# Mutants of an antibody Fv against a DUF2283 domain-containing protein

The target is a bacterial DUF2283 domain-containing protein.

Target sequence: MRITYDTQADALYIQLREGKFVRNQEVAEGVILDIGEGDVLLGIEILEASTRLSPGDLARVEVLMPLEWVSTSS

Starting Fv, numbered sequentially along each chain: VH: EVQLVQSGAEVKKPGSSVKVSCKASGGTFSDYVLSWVRQAPGQGLEWMGVIVPFYGTTDYAQKFQGRVTITADESTSTAYMELSSLRSEDTAVYYCARSLIGFRHSVFYYWGQGTLVTVSS VL: NFMLTQPHSVSESPGKTVTISCTRSSGSVEFFYVQWYQQRPGSAPTTVIYRGKFRFSGVPDRFSGSIDSSSNSASLTISGLKTEDEADYYCQSVDFSTQKNVFGGGTKLTVL

Co-folded model of the target and the binder:
Amino acid sequence: MRITYDTQADALYIQLREGKFVRNQEVAEGVILDIGEGDVLLGIEILEASTRLSPGDLARVEVLMPLEWVSTSS
Amino acid sequence: EVQLVQSGAEVKKPGSSVKVSCKASGGTFSDYVLSWVRQAPGQGLEWMGVIVPFYGTTDYAQKFQGRVTITADESTSTAYMELSSLRSEDTAVYYCARSLIGFRHSVFYYWGQGTLVTVSS
Amino acid sequence: NFMLTQPHSVSESPGKTVTISCTRSSGSVEFFYVQWYQQRPGSAPTTVIYRGKFRFSGVPDRFSGSIDSSSNSASLTISGLKTEDEADYYCQSVDFSTQKNVFGGGTKLTVL
Repeated sequence: MRITYDTQADALYIQLREGKFVRNQEVAEGVILDIGEGDVLLGIEILEASTRLSPGDLARVEVLMPLEWVSTSS
Repeated sequence: EVQLVQSGAEVKKPGSSVKVSCKASGGTFSDYVLSWVRQAPGQGLEWMGVIVPFYGTTDYAQKFQGRVTITADESTSTAYMELSSLRSEDTAVYYCARSLIGFRHSVFYYWGQGTLVTVSS
Repeated sequence: NFMLTQPHSVSESPGKTVTISCTRSSGSVEFFYVQWYQQRPGSAPTTVIYRGKFRFSGVPDRFSGSIDSSSNSASLTISGLKTEDEADYYCQSVDFSTQKNVFGGGTKLTVL
């Protein structure tokens, strides 16, 4: 999972996986799903992100997961 | 701030090849989705192909399949477009363009300054 | 394959409103969003509208984008037209079957 924010576009992207693009789907104003083959979620676009999120939220990401679920890849 | 700076103009003979560079600065290069778009004199924009450096994948417009090769060098943050078997109708300004955050080749948010390639006998 | 069709040229006076259309021949503009680019003579294109309706950073709010699913088209509207808006305008979208990009033929806007 990769999260990027482009300050000039004011756009935040949550990249989940690579795949063949099928369609965009706006689920709320400025919140767009990128849907791939087999209804796989490729990513999430948040447009005009500074108005939809706080500046603090754009600067900080916390991941709160059980340790037994999250492990090093090997 | 994202910037795309391209190599200088080139004059080529028919049958030769040209390789245009596009150096990216700002952001992380592996996050870039880089397309090449050309424009013949007095004509419209024509998409040629794309590279996704993070996945190491390329895709080309059918018109250019077999003549165009797009590569990237992450160590120098530079993408390259090579067009072979040049003809006079390949005379054009060649742009590199970065897709906006999101799906790889759907929005061209940042554009290089363009590189004029002239193919003449 | 699909095509994006734009008028070849449009013209209007300063202070007025102009609309440039972009019709997609197949695949819905609701799922395959249209982008708009401005190209002034001798310059690289710049992004005006993306995802059908969102203005790029620094684009004046007199530029707006819309879609019409019944005609399967997108529109770029420029209100309060200024002489600096004189440029070529391109729409662009994706061919979902091949995932390849397609540009419209371009529209020359003249401000008289």

All structures and binding outcomes described here are computed predictions rather than measurements.

## Heavy-chain Tyr55Ser

Heavy-chain Tyr55, in CDR-H2, hydrogen-bonds to target Gln15 and rests against target Glu18. Its replacement by serine is predicted to be tolerated, and the starting design remains the running best.

Serine makes no lasting contact with the target, while heavy-chain Ile101 comes to lie against target Thr4. The tyrosine's contacts may be worth little, or the new packing may offset their loss.

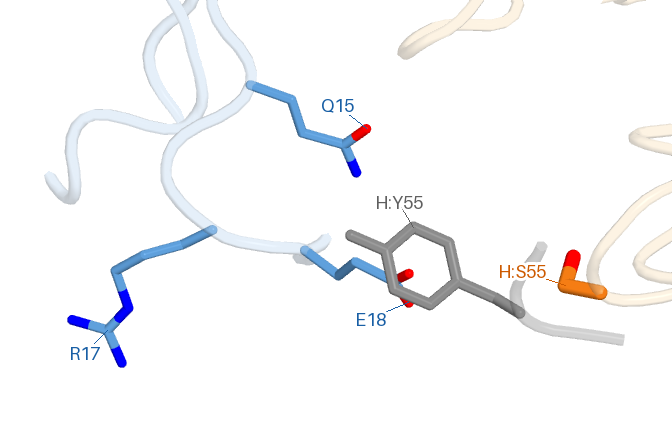
Heavy-chain Tyr55Ser, with the old side chain in gray, the new one in orange and target Gln15, Arg17 and Glu18 in blue. Here and below, any dashes link polar atoms that lie close in one sampled model; the text counts only contacts that most of the models share.

## Light-chain Phe96Ser

Light-chain Phe96, in CDR-L3, only grazes target Phe21 and Val22. With serine in its place, predicted affinity increases, and this mutant becomes the running best.

The serine has no stable target partner, and heavy-chain Tyr110 loses its hydrogen bond to target Gln8, so the contacts do not explain the gain. Removing a bulky, poorly engaged ring may let the loop settle more easily.

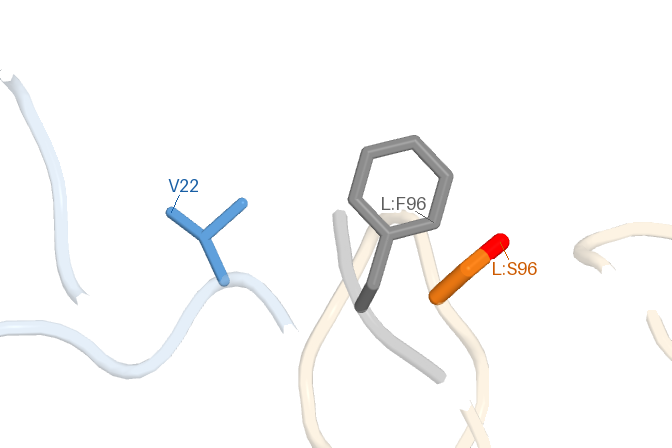
Light-chain Phe96Ser beside target Val22.

## Light-chain Arg51Ile

In CDR-L2, light-chain Arg51 lies against target Ile32 and Leu47 and forms a salt bridge with target Glu45. The isoleucine mutant is expected to be a weaker binder than the running best, so arginine stays.

Isoleucine preserves the hydrophobic contacts but cannot pair with the glutamate, which is the likely cost. Arginine seems to suit this mixed patch because it offers both an aliphatic stem and a charged tip.

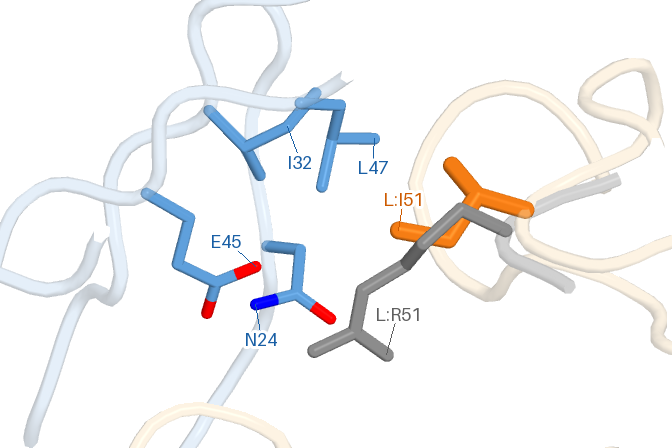
Light-chain Arg51Ile with target Asn24, Ile32, Glu45 and Leu47.

## Light-chain Asn101Arg

Arginine replaces light-chain Asn101, a CDR-L3 residue with no persistent target contact. The mutation is predicted to be severely damaging and is discarded.

The arginine does not engage the target either, and heavy-chain Arg104 gains packing against target Tyr13 and Glu45. These contacts do not account for the loss. A long, charged side chain may disturb the arrangement of the antibody's own loops.

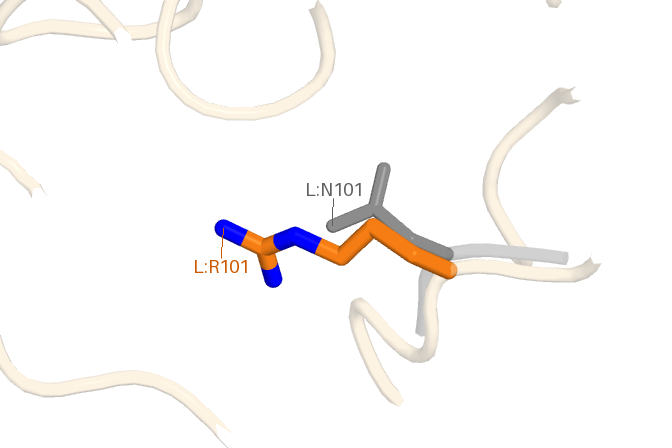
Light-chain Asn101Arg, with no target residue near enough to be drawn.

## Heavy-chain Tyr55Met and light-chain Arg51Leu/Gln99Asp

Methionine replaces heavy-chain Tyr55, which contacts target Gln15 and Glu18, and leucine replaces light-chain Arg51, the partner of target Ile32, Glu45 and Leu47. Aspartate replaces light-chain Gln99 of CDR-L3, which touches target Lys20 and Phe21 and hydrogen-bonds to the latter's backbone. Predicted affinity decreases sharply, and the running best is unchanged.

The methionine and aspartate merely brush target Glu18 and Phe21, respectively, and the leucine retains only target Ile32. Packing elsewhere is lost at target Arg2, Asp6 and Phe21, although some is gained at Glu26. Given the result for light-chain Arg51Ile, the missing salt bridge probably contributes, but its share cannot be separated.

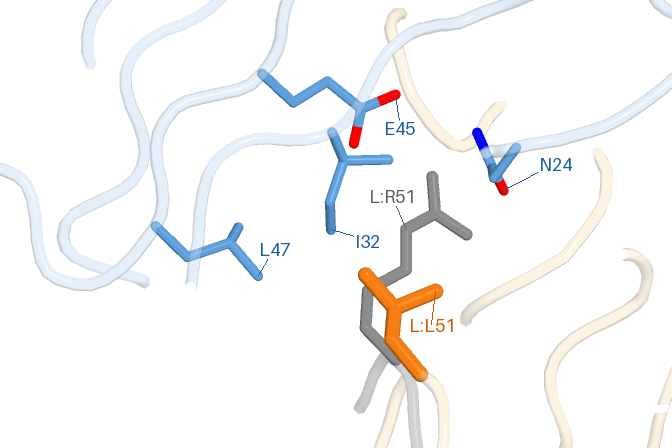
Light-chain Arg51Leu with target Asn24, Ile32, Glu45 and Leu47.

## Light-chain Tyr33Phe

Light-chain Tyr33, in CDR-L1, sits against target Asn24 and Ile32 and hydrogen-bonds to the backbone of target Glu26. The phenylalanine mutant outperforms the running best in silico and takes its place, with light-chain Phe96Ser carried along.

The ring keeps its packing and gives up the hydrogen bond. A partly buried hydroxyl must shed water, and here its bond may not repay that cost.

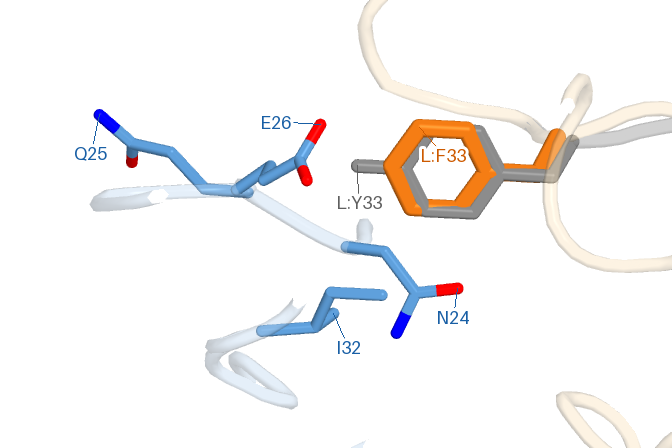
Light-chain Tyr33Phe near target Asn24, Gln25, Glu26 and Ile32.

## Light-chain Phe32Tyr/Tyr50Phe/Lys53Tyr

Light-chain Phe32 of CDR-L1, which covers target Phe21, Val22 and Arg23, gains a hydroxyl, while light-chain Tyr50, a framework residue against target Leu47, loses one. Tyrosine also replaces light-chain Lys53 of CDR-L2, which forms salt bridges with target Glu26 and Glu29. Predicted affinity is about the same, and the mutations are not kept.

The new Tyr32 hydrogen-bonds to the backbone of target Val22 but leaves Phe21, and the new Phe50 adds packing against target Ala9. Light-chain Tyr53 only skims target Glu26, while light-chain Phe56 and Ser57 gain contact with target Gln8. The added contacts may balance the lost salt bridges.

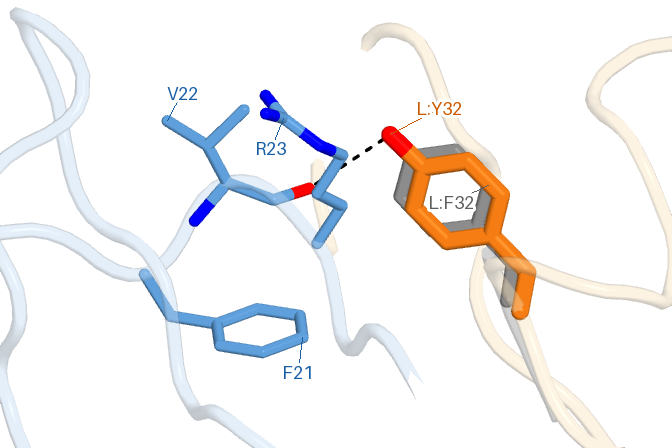
Light-chain Phe32Tyr alongside target Phe21, Val22 and Arg23.

## Heavy-chain Tyr55Ser/Ile101Val and light-chain Phe54Tyr

Serine again replaces heavy-chain Tyr55 at target Gln15 and Glu18, and valine replaces heavy-chain Ile101 of CDR-H3, which lightly touches target Tyr13. Tyrosine replaces light-chain Phe54 of CDR-L2, which lies over target Gly30, Leu47 and Glu48. This combination performs on a par with the running best in silico and is set aside.

The serine is disengaged, and the valine just reaches target Gln15. The tyrosine keeps the ring's packing and hydrogen-bonds to target Glu26 and the Gly30 backbone, but light-chain Lys53 loses its salt bridge to that glutamate. One polar interaction may simply be replacing another.

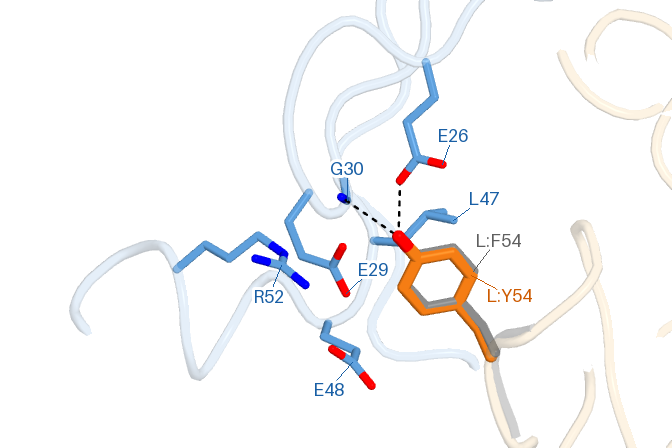
Light-chain Phe54Tyr among target Glu26, Glu29, Gly30, Leu47, Glu48 and Arg52.

## Heavy-chain Asp31Trp/Phe54Trp and light-chain Phe33Ser

Tryptophans replace heavy-chain Asp31 of CDR-H1, which forms a salt bridge with target Arg2, and heavy-chain Phe54 of CDR-H2, which grazes the same arginine. Serine replaces light-chain Phe33, the ring against target Asn24 and Ile32. Predicted affinity is lower, so the running best stands.

Both tryptophans lie against target Arg2, and the one at position 31 also reaches target Thr4, but the salt bridge is gone. The serine keeps only a faint contact with target Asn24. Losing the charge pair or the light-chain ring could explain the result, as could the added bulk.

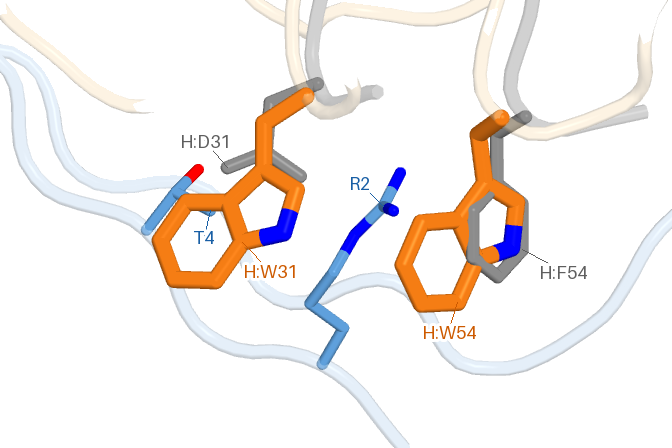
Heavy-chain Asp31Trp/Phe54Trp with target Arg2 and Thr4.

## Light-chain Phe54Tyr

Light-chain Phe54, the ring over target Gly30, Leu47 and Glu48, now changes to tyrosine alone. The mutation is predicted to be tolerated without clear benefit, and phenylalanine is retained.

The hydrogen bonds to target Glu26 and the Gly30 backbone reappear, and the salt bridge from light-chain Lys53 to that glutamate is again lost. Light-chain Phe32 also parts from target Phe21. The recurring exchange suggests that the hydroxyl and the lysine compete for the same carboxylate.

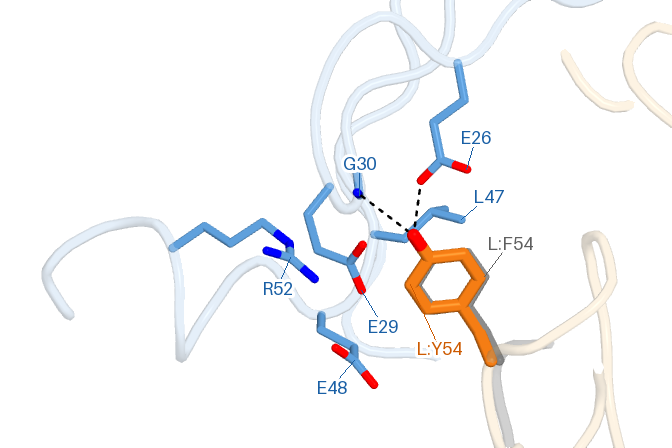
Light-chain Phe54Tyr with target Glu26, Glu29, Gly30, Leu47, Glu48 and Arg52.

## Light-chain Ser57Thr

Threonine replaces light-chain Ser57, a CDR-L2 residue in marginal contact with target Gln8. Predicted affinity is essentially unchanged, and the running best keeps its serine.

Threonine hydrogen-bonds to the backbone of target Gln8. Serine makes that bond in the starting design, so the extra methyl group probably adds little.

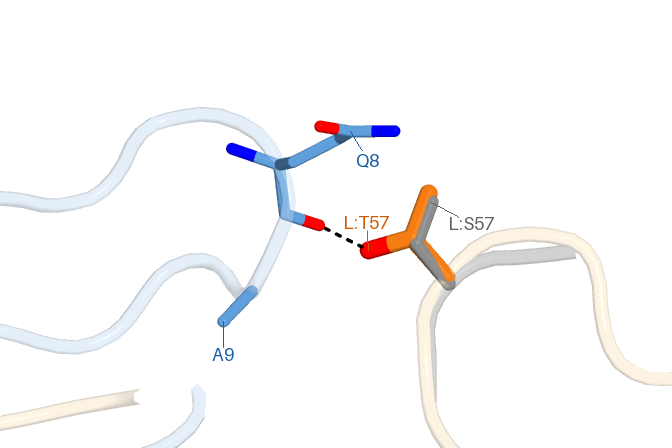
Light-chain Ser57Thr next to target Gln8 and Ala9.

## Heavy-chain Asp31Asn/Tyr55Phe/Tyr109Trp

Asparagine replaces heavy-chain Asp31, the salt-bridge partner of target Arg2, and phenylalanine replaces heavy-chain Tyr55 at target Gln15 and Glu18. Tryptophan replaces heavy-chain Tyr109 of CDR-H3, which rests on target Ala9. Together the mutations are predicted to be advantageous, and all three enter the running best.

The asparagine hydrogen-bonds to target Arg2 and touches Thr4, while the phenylalanine stays against target Glu18 without the bond to Gln15. The tryptophan spans target Asp6, Ala9 and Ala11. Heavy-chain Leu100 also gains contact with target Thr4 and Tyr5, and heavy-chain Phe103 with target Ala11. Broader packing over the target's N-terminal strands and the loop between them is a plausible cause, although no single mutation can be credited.

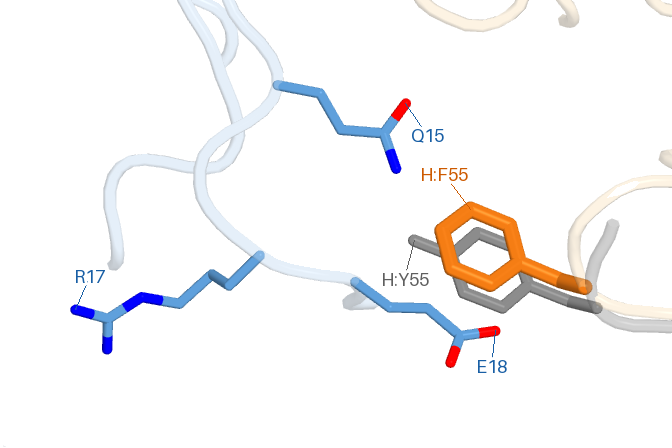
Heavy-chain Tyr55Phe near target Gln15, Arg17 and Glu18.

## Light-chain Lys100Ser

Light-chain Lys100, in CDR-L3, has no consistent partner on the target. The serine mutant is expected to bind about as well as the running best and is not carried forward.

Serine is equally detached. Light-chain Val94 and Ser96 take over from light-chain Gln99 against target Phe21, and Ser96 also meets target Val22. The loop appears able to redistribute its contacts at little cost.

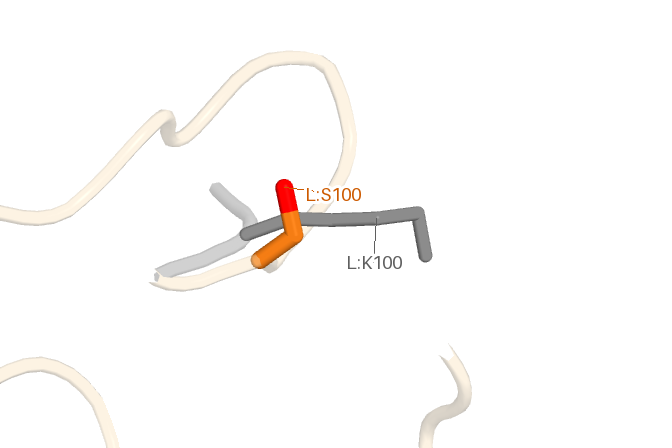
Light-chain Lys100Ser, with no target residue close enough to show.

## Heavy-chain Phe54Asp/Trp109Asn and light-chain Phe54Ile

Aspartate replaces heavy-chain Phe54, which lies against target Arg2, and asparagine replaces heavy-chain Trp109, which covers target Asp6, Ala9 and Ala11. Isoleucine replaces light-chain Phe54 at target Gly30, Leu47 and Glu48. The mutant underperforms the running best by a wide margin in silico and is dropped.

The aspartate forms a salt bridge with target Arg2 and the asparagine hydrogen-bonds to target Asp6, but neither retains the former packing. The isoleucine no longer reaches target Gly30. Nearby contacts also shift: target Asp6, for example, gains a salt bridge with heavy-chain Arg98 and loses a hydrogen bond with heavy-chain Tyr32. The new polar contacts apparently cannot replace the lost aromatic surface, though the individual effects are unresolved.

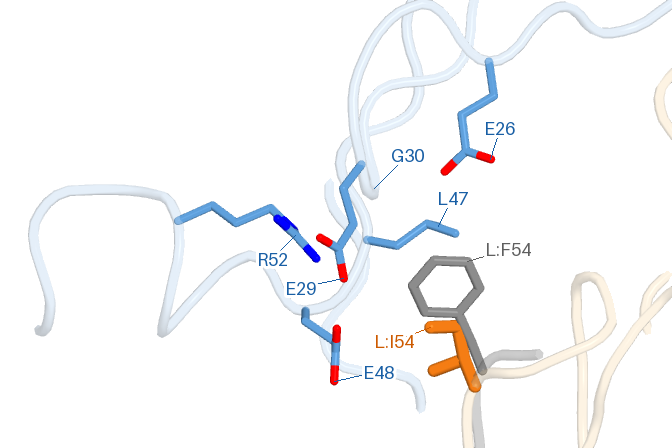
Light-chain Phe54Ile among target Glu26, Glu29, Gly30, Leu47, Glu48 and Arg52.

## Heavy-chain Gly102Leu

Heavy-chain Gly102, in CDR-H3, makes glancing contact with target Tyr13, Asp34 and Glu45. Leucine at this position is predicted to be damaging, and glycine remains.

Despite its size, leucine only brushes target Gln15. Target Gln8 loses its hydrogen bond with heavy-chain Tyr110 and its packing with light-chain Phe56, although its backbone gains a bond to light-chain Ser57. Glycine may allow a close approach or a loop conformation that leucine cannot.

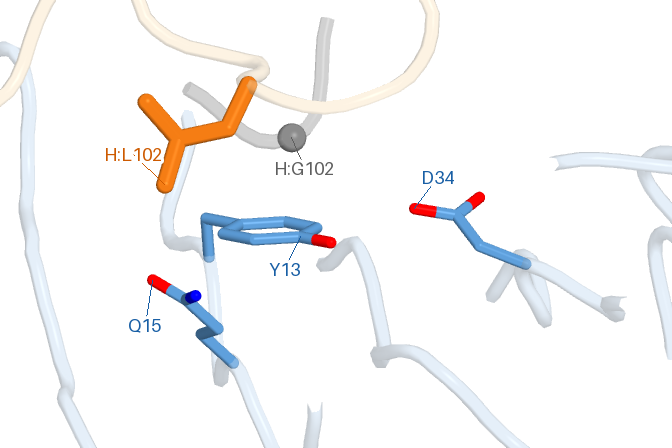
Heavy-chain Gly102Leu with target Tyr13, Gln15 and Asp34.

## The resulting design

The overall best design carries heavy-chain Asp31Asn/Tyr55Phe/Tyr109Trp and light-chain Tyr33Phe/Phe96Ser. Its predicted affinity is much higher than that of the starting Fv, and its interface is modelled with moderate confidence.

Final Fv: VH: EVQLVQSGAEVKKPGSSVKVSCKASGGTFSNYVLSWVRQAPGQGLEWMGVIVPFFGTTDYAQKFQGRVTITADESTSTAYMELSSLRSEDTAVYYCARSLIGFRHSVFWYWGQGTLVTVSS VL: NFMLTQPHSVSESPGKTVTISCTRSSGSVEFFFVQWYQQRPGSAPTTVIYRGKFRFSGVPDRFSGSIDSSSNSASLTISGLKTEDEADYYCQSVDSSTQKNVFGGGTKLTVL

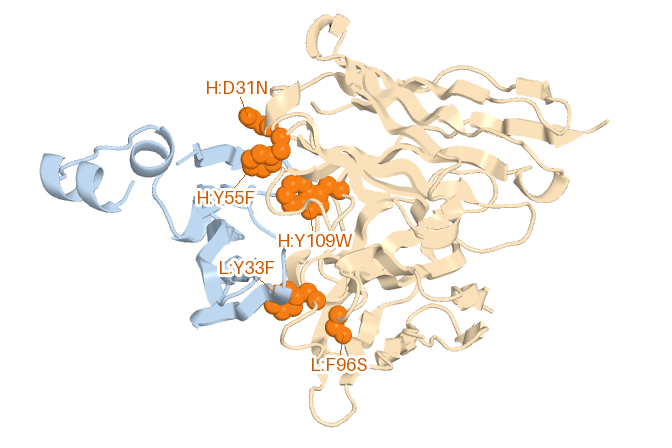
The whole final complex, with the target in pale blue, the Fv in pale orange and the side chains that differ from the start as orange spheres.

## What the target wants from a binder

The predictions favor aromatic packing supported by well-placed charge. In the light chain, this means phenylalanine at position 33 against target Asn24 and Ile32, and arginine at 51 to cover target Ile32 and Leu47 while pairing with Glu45. Either phenylalanine or tyrosine serves at light-chain 54, and serine is preferred to phenylalanine at light-chain 96.

In the heavy chain, the predictions favor Asn31, Phe55 and Trp109 as a set. These supply a hydrogen bond to target Arg2, a ring against target Glu18 and a broad aromatic face over target Asp6, Ala9 and Ala11. Heavy-chain Leu100, Phe103 and Tyr110 also carry much of the modelled interface, though no mutant tests them.

The predictions disfavor an aliphatic replacement for light-chain Arg51, arginine at light-chain 101, leucine at heavy-chain 102 and the removal of several interface rings at once. They give little reason to add a hydrogen bond for its own sake, especially where it displaces an existing salt bridge.